Scientist: The target is a phage portal protein from Lysinibacillus, possibly just one domain of it.

Target sequence: MRTLYKIDENGFMLYGEEIFLLEDELTPDDGIYVGKPLPTNELGHQLPFQKIKWDGTQWIEGETEEEKNEREAQQLLESLKPSPNEIANAELEIKIVTMLTELEVIQ

Starting nanobody, numbered sequentially: QVQLQESGGGLVQAGGSLRLSCAASGRGSKFAVVGWFRQAPGKEREFVAAIGRIGGSPKYVDSVKGRFTISRDNSKNTVYLEMNSLKPEDTAVYYCGATNTYDYDNYGPSEFDYWGQGTQVTVSS

Backbone model:
Amino acid sequence: MRTLYKIDENGFMLYGEEIFLLEDELTPDDGIYVGKPLPTNELGHQLPFQKIKWDGTQWIEGETEEEKNEREAQQLLESLKPSPNEIANAELEIKIVTMLTELEVIQ
Amino acid sequence: QVQLQESGGGLVQAGGSLRLSCAASGRGSKFAVVGWFRQAPGKEREFVAAIGRIGGSPKYVDSVKGRFTISRDNSKNTVYLEMNSLKPEDTAVYYCGATNTYDYDNYGPSEFDYWGQGTQVTVSS
Repeated sequence: MRTLYKIDENGFMLYGEEIFLLEDELTPDDGIYVGKPLPTNELGHQLPFQKIKWDGTQWIEGETEEEKNEREAQQLLESLKPSPNEIANAELEIKIVTMLTELEVIQ
Repeated sequence: QVQLQESGGGLVQAGGSLRLSCAASGRGSKFAVVGWFRQAPGKEREFVAAIGRIGGSPKYVDSVKGRFTISRDNSKNTVYLEMNSLKPEDTAVYYCGATNTYDYDNYGPSEFDYWGQGTQVTVSS
């Protein structure tokens, strides 16, 4: 019995479409499959991929540099957004300043 | 239904050249790997060359390296074997074989699921 991983026309692995075949079973005619195991580190853990891709001989990282840059830019943008707590604190600060300003209106 | 059709065989003098074609058609004919095999009278079918649809690293039996070139035209769904510097020992029926799996560490015929009918190549001395 062996595990086959289905890939698209560009070599990207299609998540959740793995199949298991007996030695003498024919590969389905509904697509292209890879019979090579996913790579692991020395401890047996699967290597971390953003987009797992078959290059014709091995599994590689298929995320492009543009995609990586966009992902990192989006992560930076998310880290710059105020948290719900920061928004709440700013709103409270505005309320306090507004009340203090109203108390000084006789100036 | 999947079909493989070889063409381009014939008679050629030693030192000559031929170009074989393997055209694939039918539902499911976008194969992961296509290979060329050959069979001389009284001999077993032997591996000659293979090429994958993804990645362009072809593989060859040692006896044809530097003389034969396998290539793929995905727009025509056709695989070619360009044979140069032909020798009488290259005489055989040439078959194309195909599989939907990138698992070709073995180059035996049992790793390929679909076959054409073959084309005769004869190299005279």

Colleague: All structures here are computed, and every change in binding reflects a model's assessment of the interface, not a measurement.

Scientist: What does Asn100Arg + Asp103Tyr do in the nanobody's CDR3?

Colleague: It gives a better predicted binder, which becomes the parent. Arg100 keeps the backbone hydrogen bond to target Tyr33, loses one to Pro28, and reaches Asp29, whose charge should suit it. Tyr103 trades a salt bridge with target Arg2 for contact with Leu4 and Gly35. Either edit could be responsible.

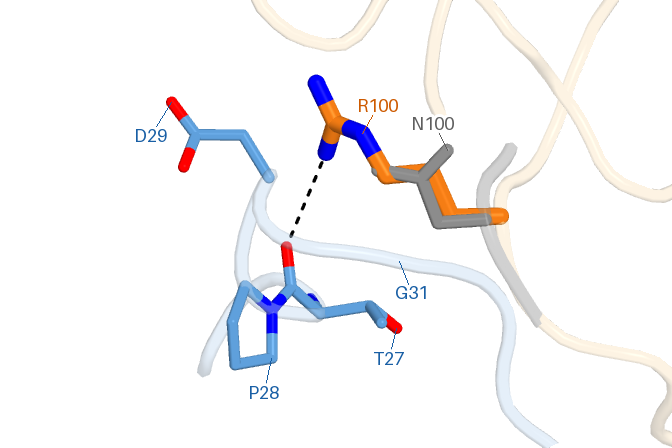
Asn100Arg near target Thr27, Pro28 and Asp29, with the old side chain gray, the new one orange and target residues blue. In every panel, a dashed line is a polar contact in that particular model; some don't hold up in repeat predictions, and the text doesn't count them.

Scientist: How does Ile54Asn + Arg100Ser fare?

Colleague: It is predicted to be very damaging. The model cannot place the nanobody reliably, so there are no new contacts to read. In the parent, CDR2's Ile54 lies against target Ile7 and the Glu9 to Gly11 loop. Losing that hydrophobic side chain, Arg100's reach, or both may be the cause.

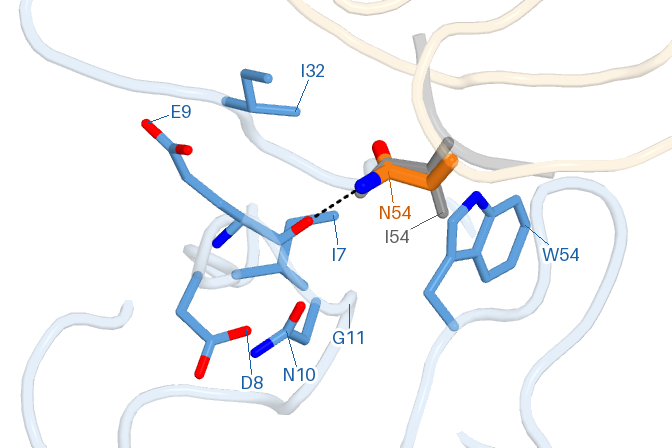
Ile54Asn beside target Ile7, Glu9, Asn10 and Gly11.

Scientist: And Ile54Ser + Arg100Tyr at the same positions?

Colleague: That is a far poorer predicted binder, again with no dependable placement. Position 100 stays large this time, while both pairs make position 54 polar. That casts suspicion on losing Ile54, although both also remove the arginine.

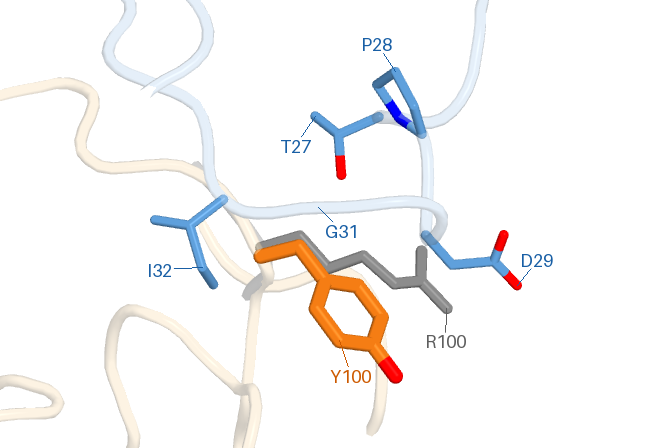
Arg100Tyr near target Thr27, Asp29 and Ile32.

Scientist: What about Asp113Leu, late in CDR3?

Colleague: It is predicted to be harmful. Asp113 touches target Leu26, and although leucine might seem a natural partner, it loses that contact. The nanobody's Tyr104 gains one with target Lys36, without compensating. Perhaps the aspartate helps shape CDR3.

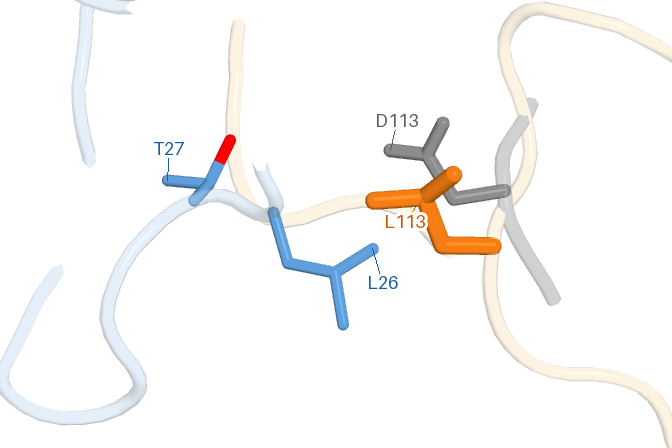
Asp113Leu beside target Leu26 and Thr27.

Scientist: What happens with Thr101Ala?

Colleague: The edit is predicted to be tolerated, and the parent stays. Thr101 hydrogen bonds to target Thr27 and touches Leu4, Tyr33 and Val34. Alanine keeps only Tyr33, and neighboring Tyr102 loses target Ile7. So the hydroxyl's bond appears dispensable.

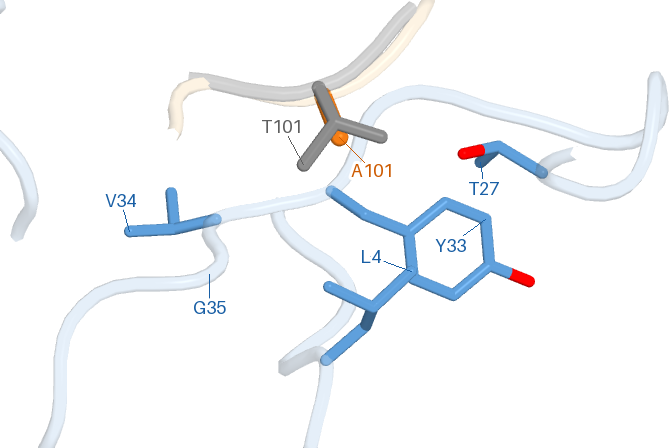
Thr101Ala among target Leu4, Thr27, Tyr33 and Val34.

Scientist: How about Gly28Leu + Phe31Leu in CDR1?

Colleague: The pair is predicted to be severely harmful, and the complex becomes uncertain. Gly28 only grazes target Asp29, as Phe31 does target Ile32, so contacts explain little. Glycine's flexibility or the aromatic ring might support the loop's conformation.

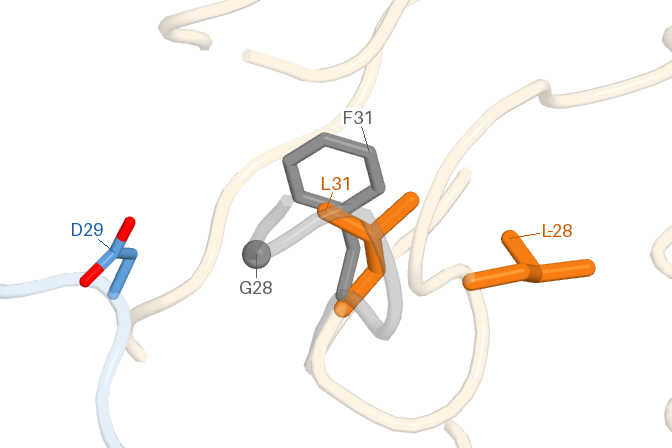
Gly28Leu + Phe31Leu with target Asp29.

Scientist: What does Tyr103Thr do?

Colleague: It is predicted to be harmless, without displacing the parent. Threonine gives up the ring's contacts with target Leu4 and Gly35 and makes no lasting replacements. This suggests the earlier gain owed more to Arg100, or to removing Asp103, than to the ring.

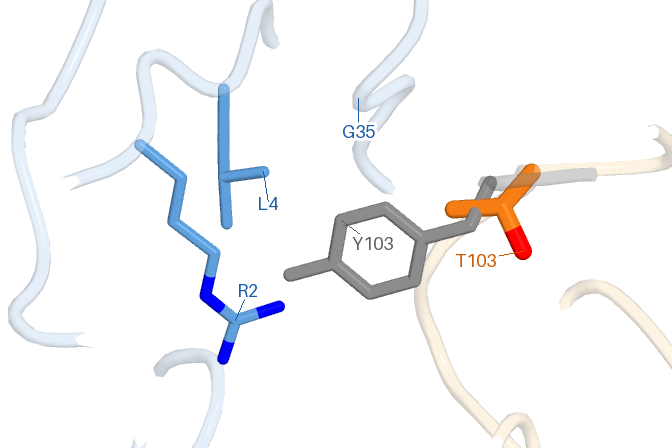
Tyr103Thr near target Arg2, Leu4 and Gly35.

Scientist: And Gly28Val + Tyr104Glu?

Colleague: That makes a poorer predicted binder. Val28 loses glycine's faint touch on target Asp29, and neither residue at 104 engages the target consistently. The nanobody's Ala32 leaves target Ile32, while its Ile54 gains Asp55. A CDR1 shift is plausible, but the glutamate could also contribute.

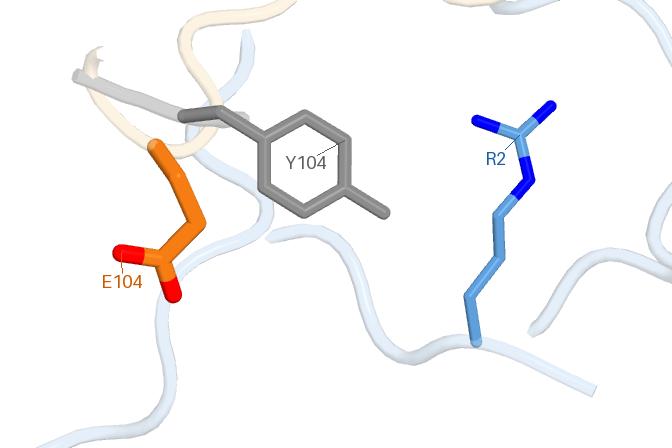
Tyr104Glu with target Arg2.

Scientist: What comes of Thr101Tyr + Tyr103Trp?

Colleague: These are predicted to be highly damaging. Tyr101 hydrogen bonds to target Arg2 and touches Thr27 and Tyr33, but loses Leu4, Val34 and the bond to Thr27. Trp103 loses Leu4 and Gly35. Since smaller residues are tolerated at each position, excess bulk is a reasonable suspect.

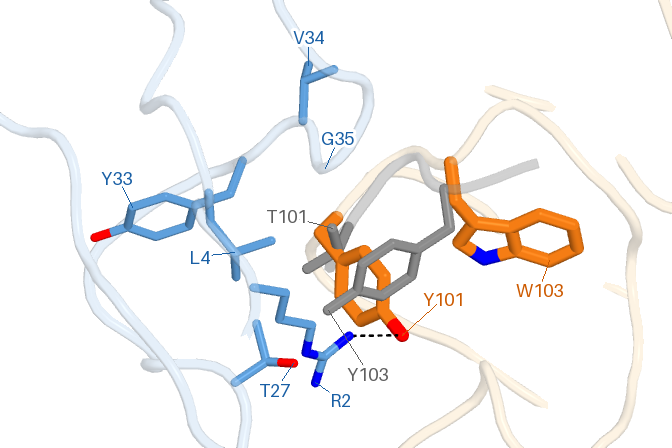
Thr101Tyr + Tyr103Trp near target Arg2, Leu4, Tyr33 and Val34.

Scientist: Does Tyr107Arg change anything?

Colleague: It is predicted to be neutral, so the parent is unchanged. Neither side chain holds a contact with the target, which probably explains the indifference. The nanobody's Arg100 picks up a hydrogen bond to target Pro28's backbone, without evident benefit.

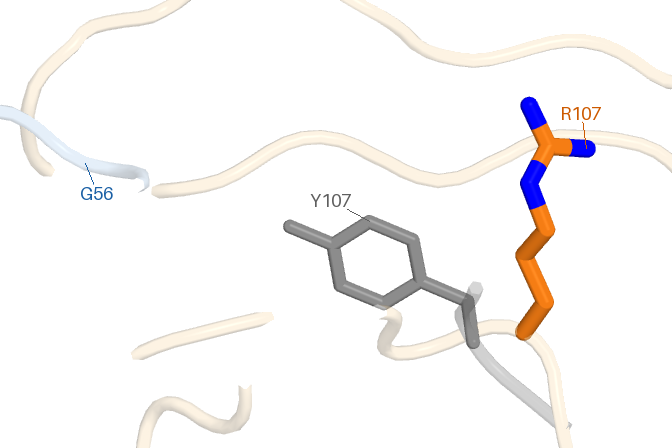
Tyr107Arg with target Gly56.

Scientist: What about Gly52Arg in CDR2?

Colleague: It is predicted to be advantageous and is carried forward. Glycine has no regular partner, whereas arginine reaches target Gly56. Elsewhere, Arg100 bonds to target Pro28's backbone, Tyr104 meets Lys36, and Ile54 loses Gly11. The long side chain seems to extend the interface, and nearby target Asp55 may favor its charge.

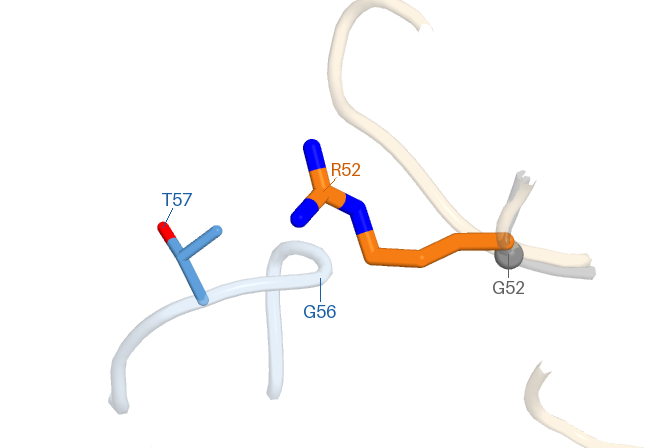
Gly52Arg beside target Gly56 and Thr57.

Scientist: How does Tyr102Thr fare on that parent?

Colleague: It yields a poorer predicted binder. Tyr102 lies against target Ile7, Ile32, Val34 and Trp54, while its backbone hydrogen bonds to Tyr33 and Gly35. Threonine keeps those bonds but loses both isoleucines, and neighboring Thr101 loses Val34. Despite small gains elsewhere, this hydrophobic patch apparently needs more than backbone pairing.

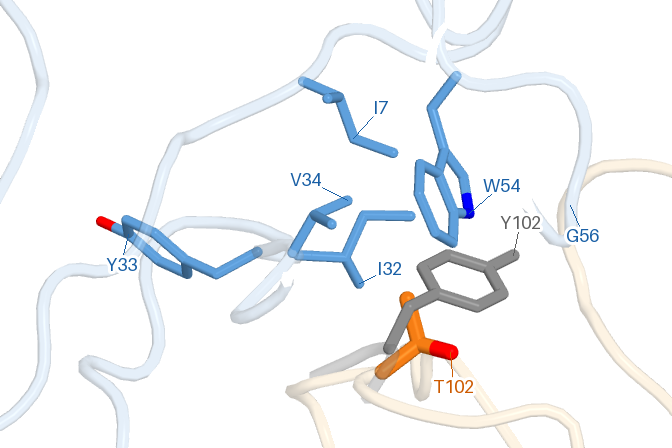
Tyr102Thr among target Ile7, Ile32, Val34 and Trp54.

Scientist: And Ala32Arg + Ile54Tyr?

Colleague: Together they are predicted to be very harmful, leaving no trustworthy arrangement. In this parent, Ala32 brushes target Ile32 and Ile54 rests against target Asp55. Both replacements are much larger and could crowd the interface, though that is only an inference.

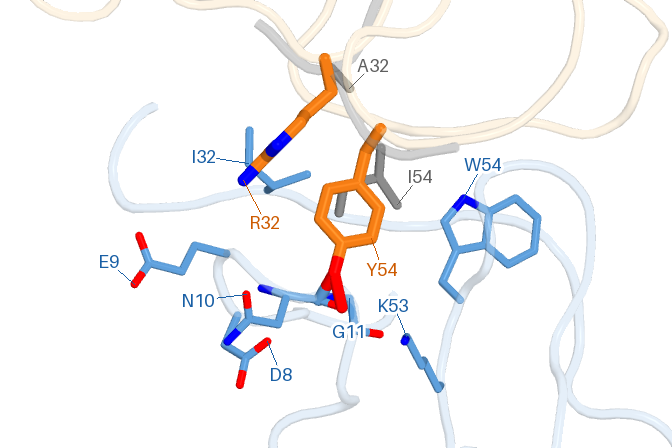
Ala32Arg + Ile54Tyr near target Glu9, Ile32 and Trp54.

Scientist: What does Arg100Thr + Tyr102Val do?

Colleague: The result is a much poorer predicted binder. The backbone bonds to target Tyr33 and Gly35 survive, and Thr100 hydrogen bonds to Thr27 and Pro28. But it no longer reaches Asp29, and Val102 retains only Trp54 from the hydrophobic patch. Reduced coverage at both positions probably adds up.

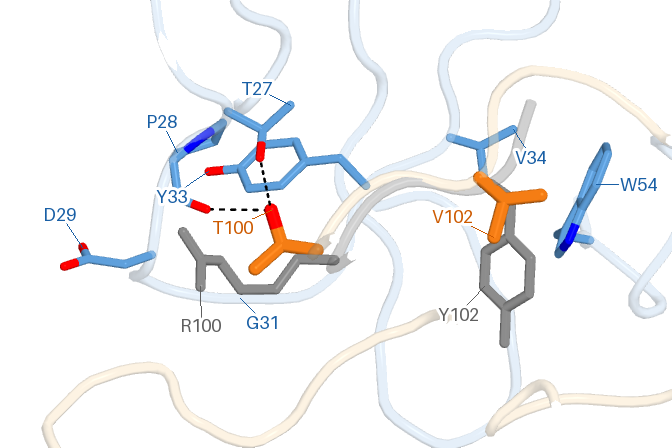
Arg100Thr + Tyr102Val near target Thr27, Asp29, Val34 and Trp54.

Scientist: How about Tyr103Gln + Tyr114Asn?

Colleague: The pair is predicted to be tolerated but is not kept. In this parent Tyr103 hydrogen bonds to target Arg2; glutamine preserves that and the Gly35 contact, while losing Leu4. Asn114 gives up only a marginal touch on target Leu26. Arg100 also loses its bonds to the Thr27 and Pro28 backbone, so those seem optional.

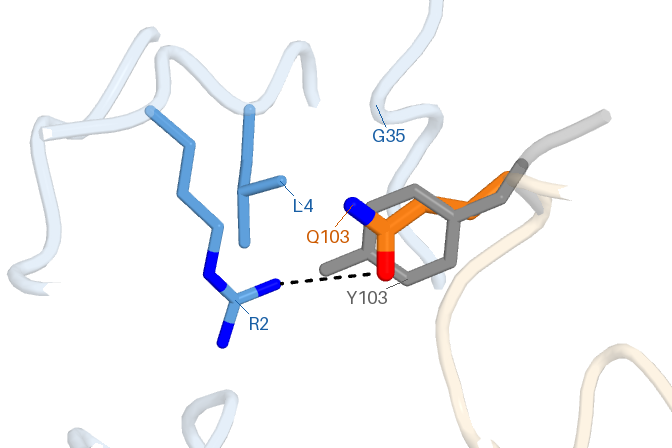
Tyr103Gln near target Arg2, Leu4 and Gly35.

Scientist: And Phe31Tyr + Thr101Asn?

Colleague: That combination is predicted to be severely damaging, with no credible docking. Asparagine would put a polar amide where Thr101 meets target Leu4, Tyr33 and Val34. Phe31 hardly contacts the target, but an added hydroxyl might disturb CDR1. The two effects cannot be separated.

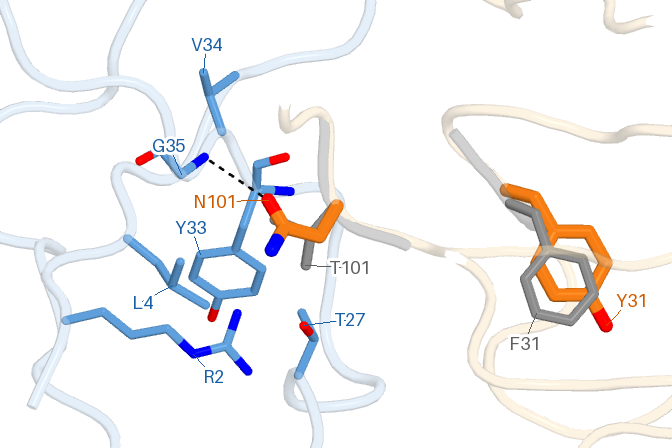
Phe31Tyr + Thr101Asn with target Leu4, Thr27, Tyr33 and Val34.

Scientist: What happens with Thr101Val + Tyr104Asp?

Colleague: This is predicted to be helpful and becomes the parent. Valine has threonine's shape with a methyl replacing the hydroxyl. It loses the hydrogen bond but touches target Leu4, Thr27, Tyr33 and Val34, a largely nonpolar setting that should suit it. Asp104 loses target Lys36, and Asp113 loses Leu26. Contacts make valine the easier explanation, but neither edit is isolated.

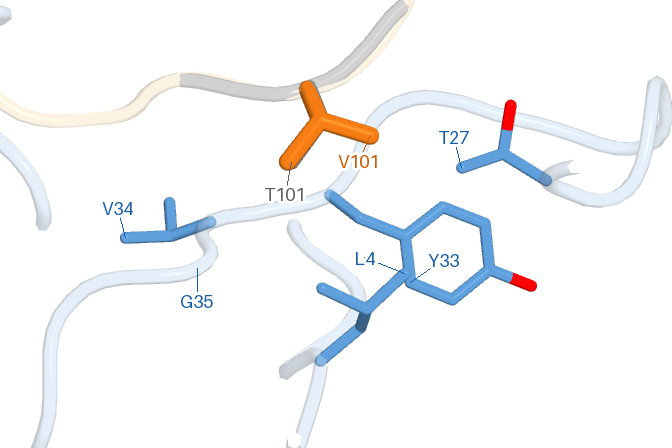
Thr101Val among target Leu4, Thr27, Tyr33 and Val34.

Scientist: What about Arg100Tyr + Tyr103Gln?

Colleague: It is a poorer predicted binder. Tyr100 touches target Asp29 and Ile32 and keeps the Tyr33 backbone bond, but lacks the Pro28 bond and the positive charge. Gln103 loses Gly35 and only skims Arg2. Glutamine was tolerated in an earlier pair, which points tentatively to losing the arginine.

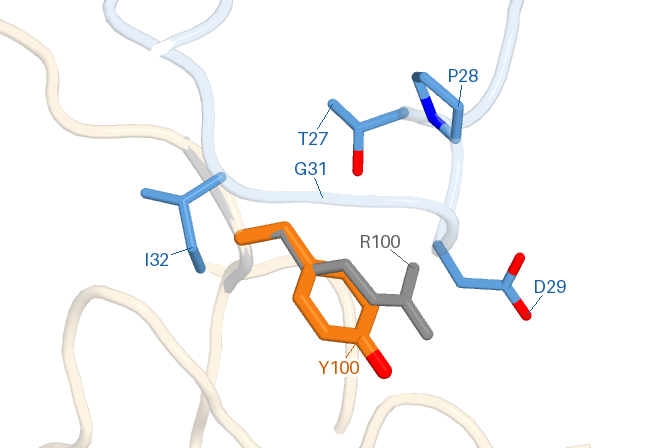
Arg100Tyr near target Pro28, Asp29 and Ile32.

Scientist: And Ile54His + Tyr102Trp?

Colleague: They are predicted to be extremely harmful, and the model finds no convincing complex. Tryptophan may be too large for Tyr102's place among target Ile7, Ile32, Val34 and Trp54. But histidine also replaces the Ile54 that rests on target Asp55, and every pair altering that isoleucine has the same outcome.

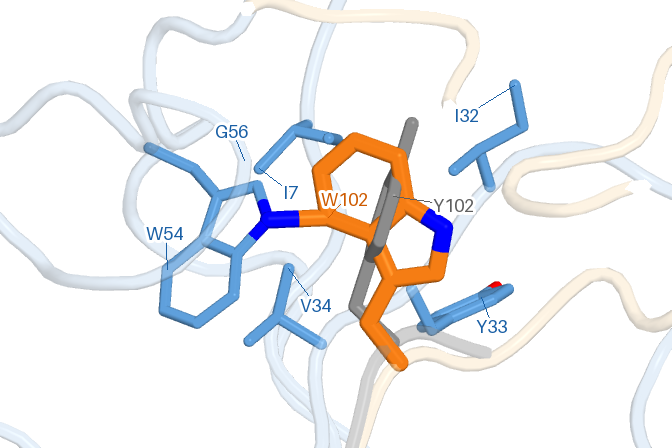
Tyr102Trp among target Ile7, Ile32, Val34 and Trp54.

Scientist: Which design comes out best overall?

Colleague: The one carrying Gly52Arg + Asn100Arg + Thr101Val + Asp103Tyr + Tyr104Asp. It is a far better predicted binder than the start, with a moderately confident modelled interface.

Final sequence: QVQLQESGGGLVQAGGSLRLSCAASGRGSKFAVVGWFRQAPGKEREFVAAIRRIGGSPKYVDSVKGRFTISRDNSKNTVYLEMNSLKPEDTAVYYCGATRVYYDDNYGPSEFDYWGQGTQVTVSS

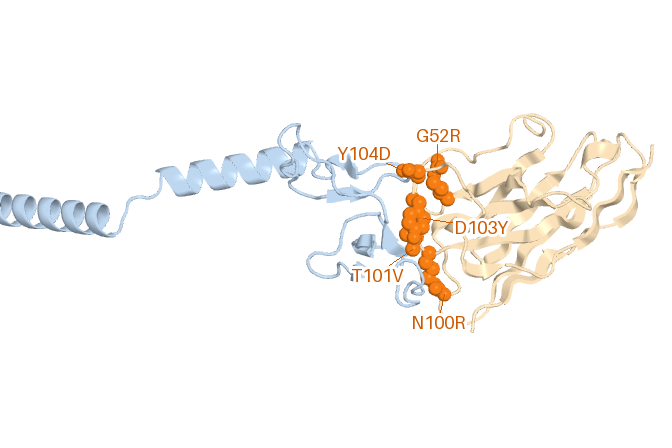
The whole final complex, with the target pale blue, the binder pale orange and side chains that differ from the start as orange spheres.

Scientist: So what does this target want from a binder?

Colleague: The predictions favor a CDR3 whose backbone pairs with target Tyr33 and Gly35 through positions 100 and 102. Around that pairing, they favor tyrosine at 102 to cover target Ile7, Ile32, Val34 and Trp54, a compact residue such as valine at 101 against Leu4 and Val34, and arginine at 100 toward Asp29.

Outside CDR3, they favor Arg52 reaching target Gly56, and the final model also has a salt bridge from the nanobody's Lys30 to target Glu9. Position 107 accepts arginine, and 103 accepts threonine or glutamine.

They argue against shrinking Tyr102 or replacing Asp113 with leucine. It also looks prudent to avoid bulky or amide side chains at 101 and to leave the nanobody's Gly28, Phe31, Ala32 and Ile54 alone, though that evidence comes entirely from paired edits.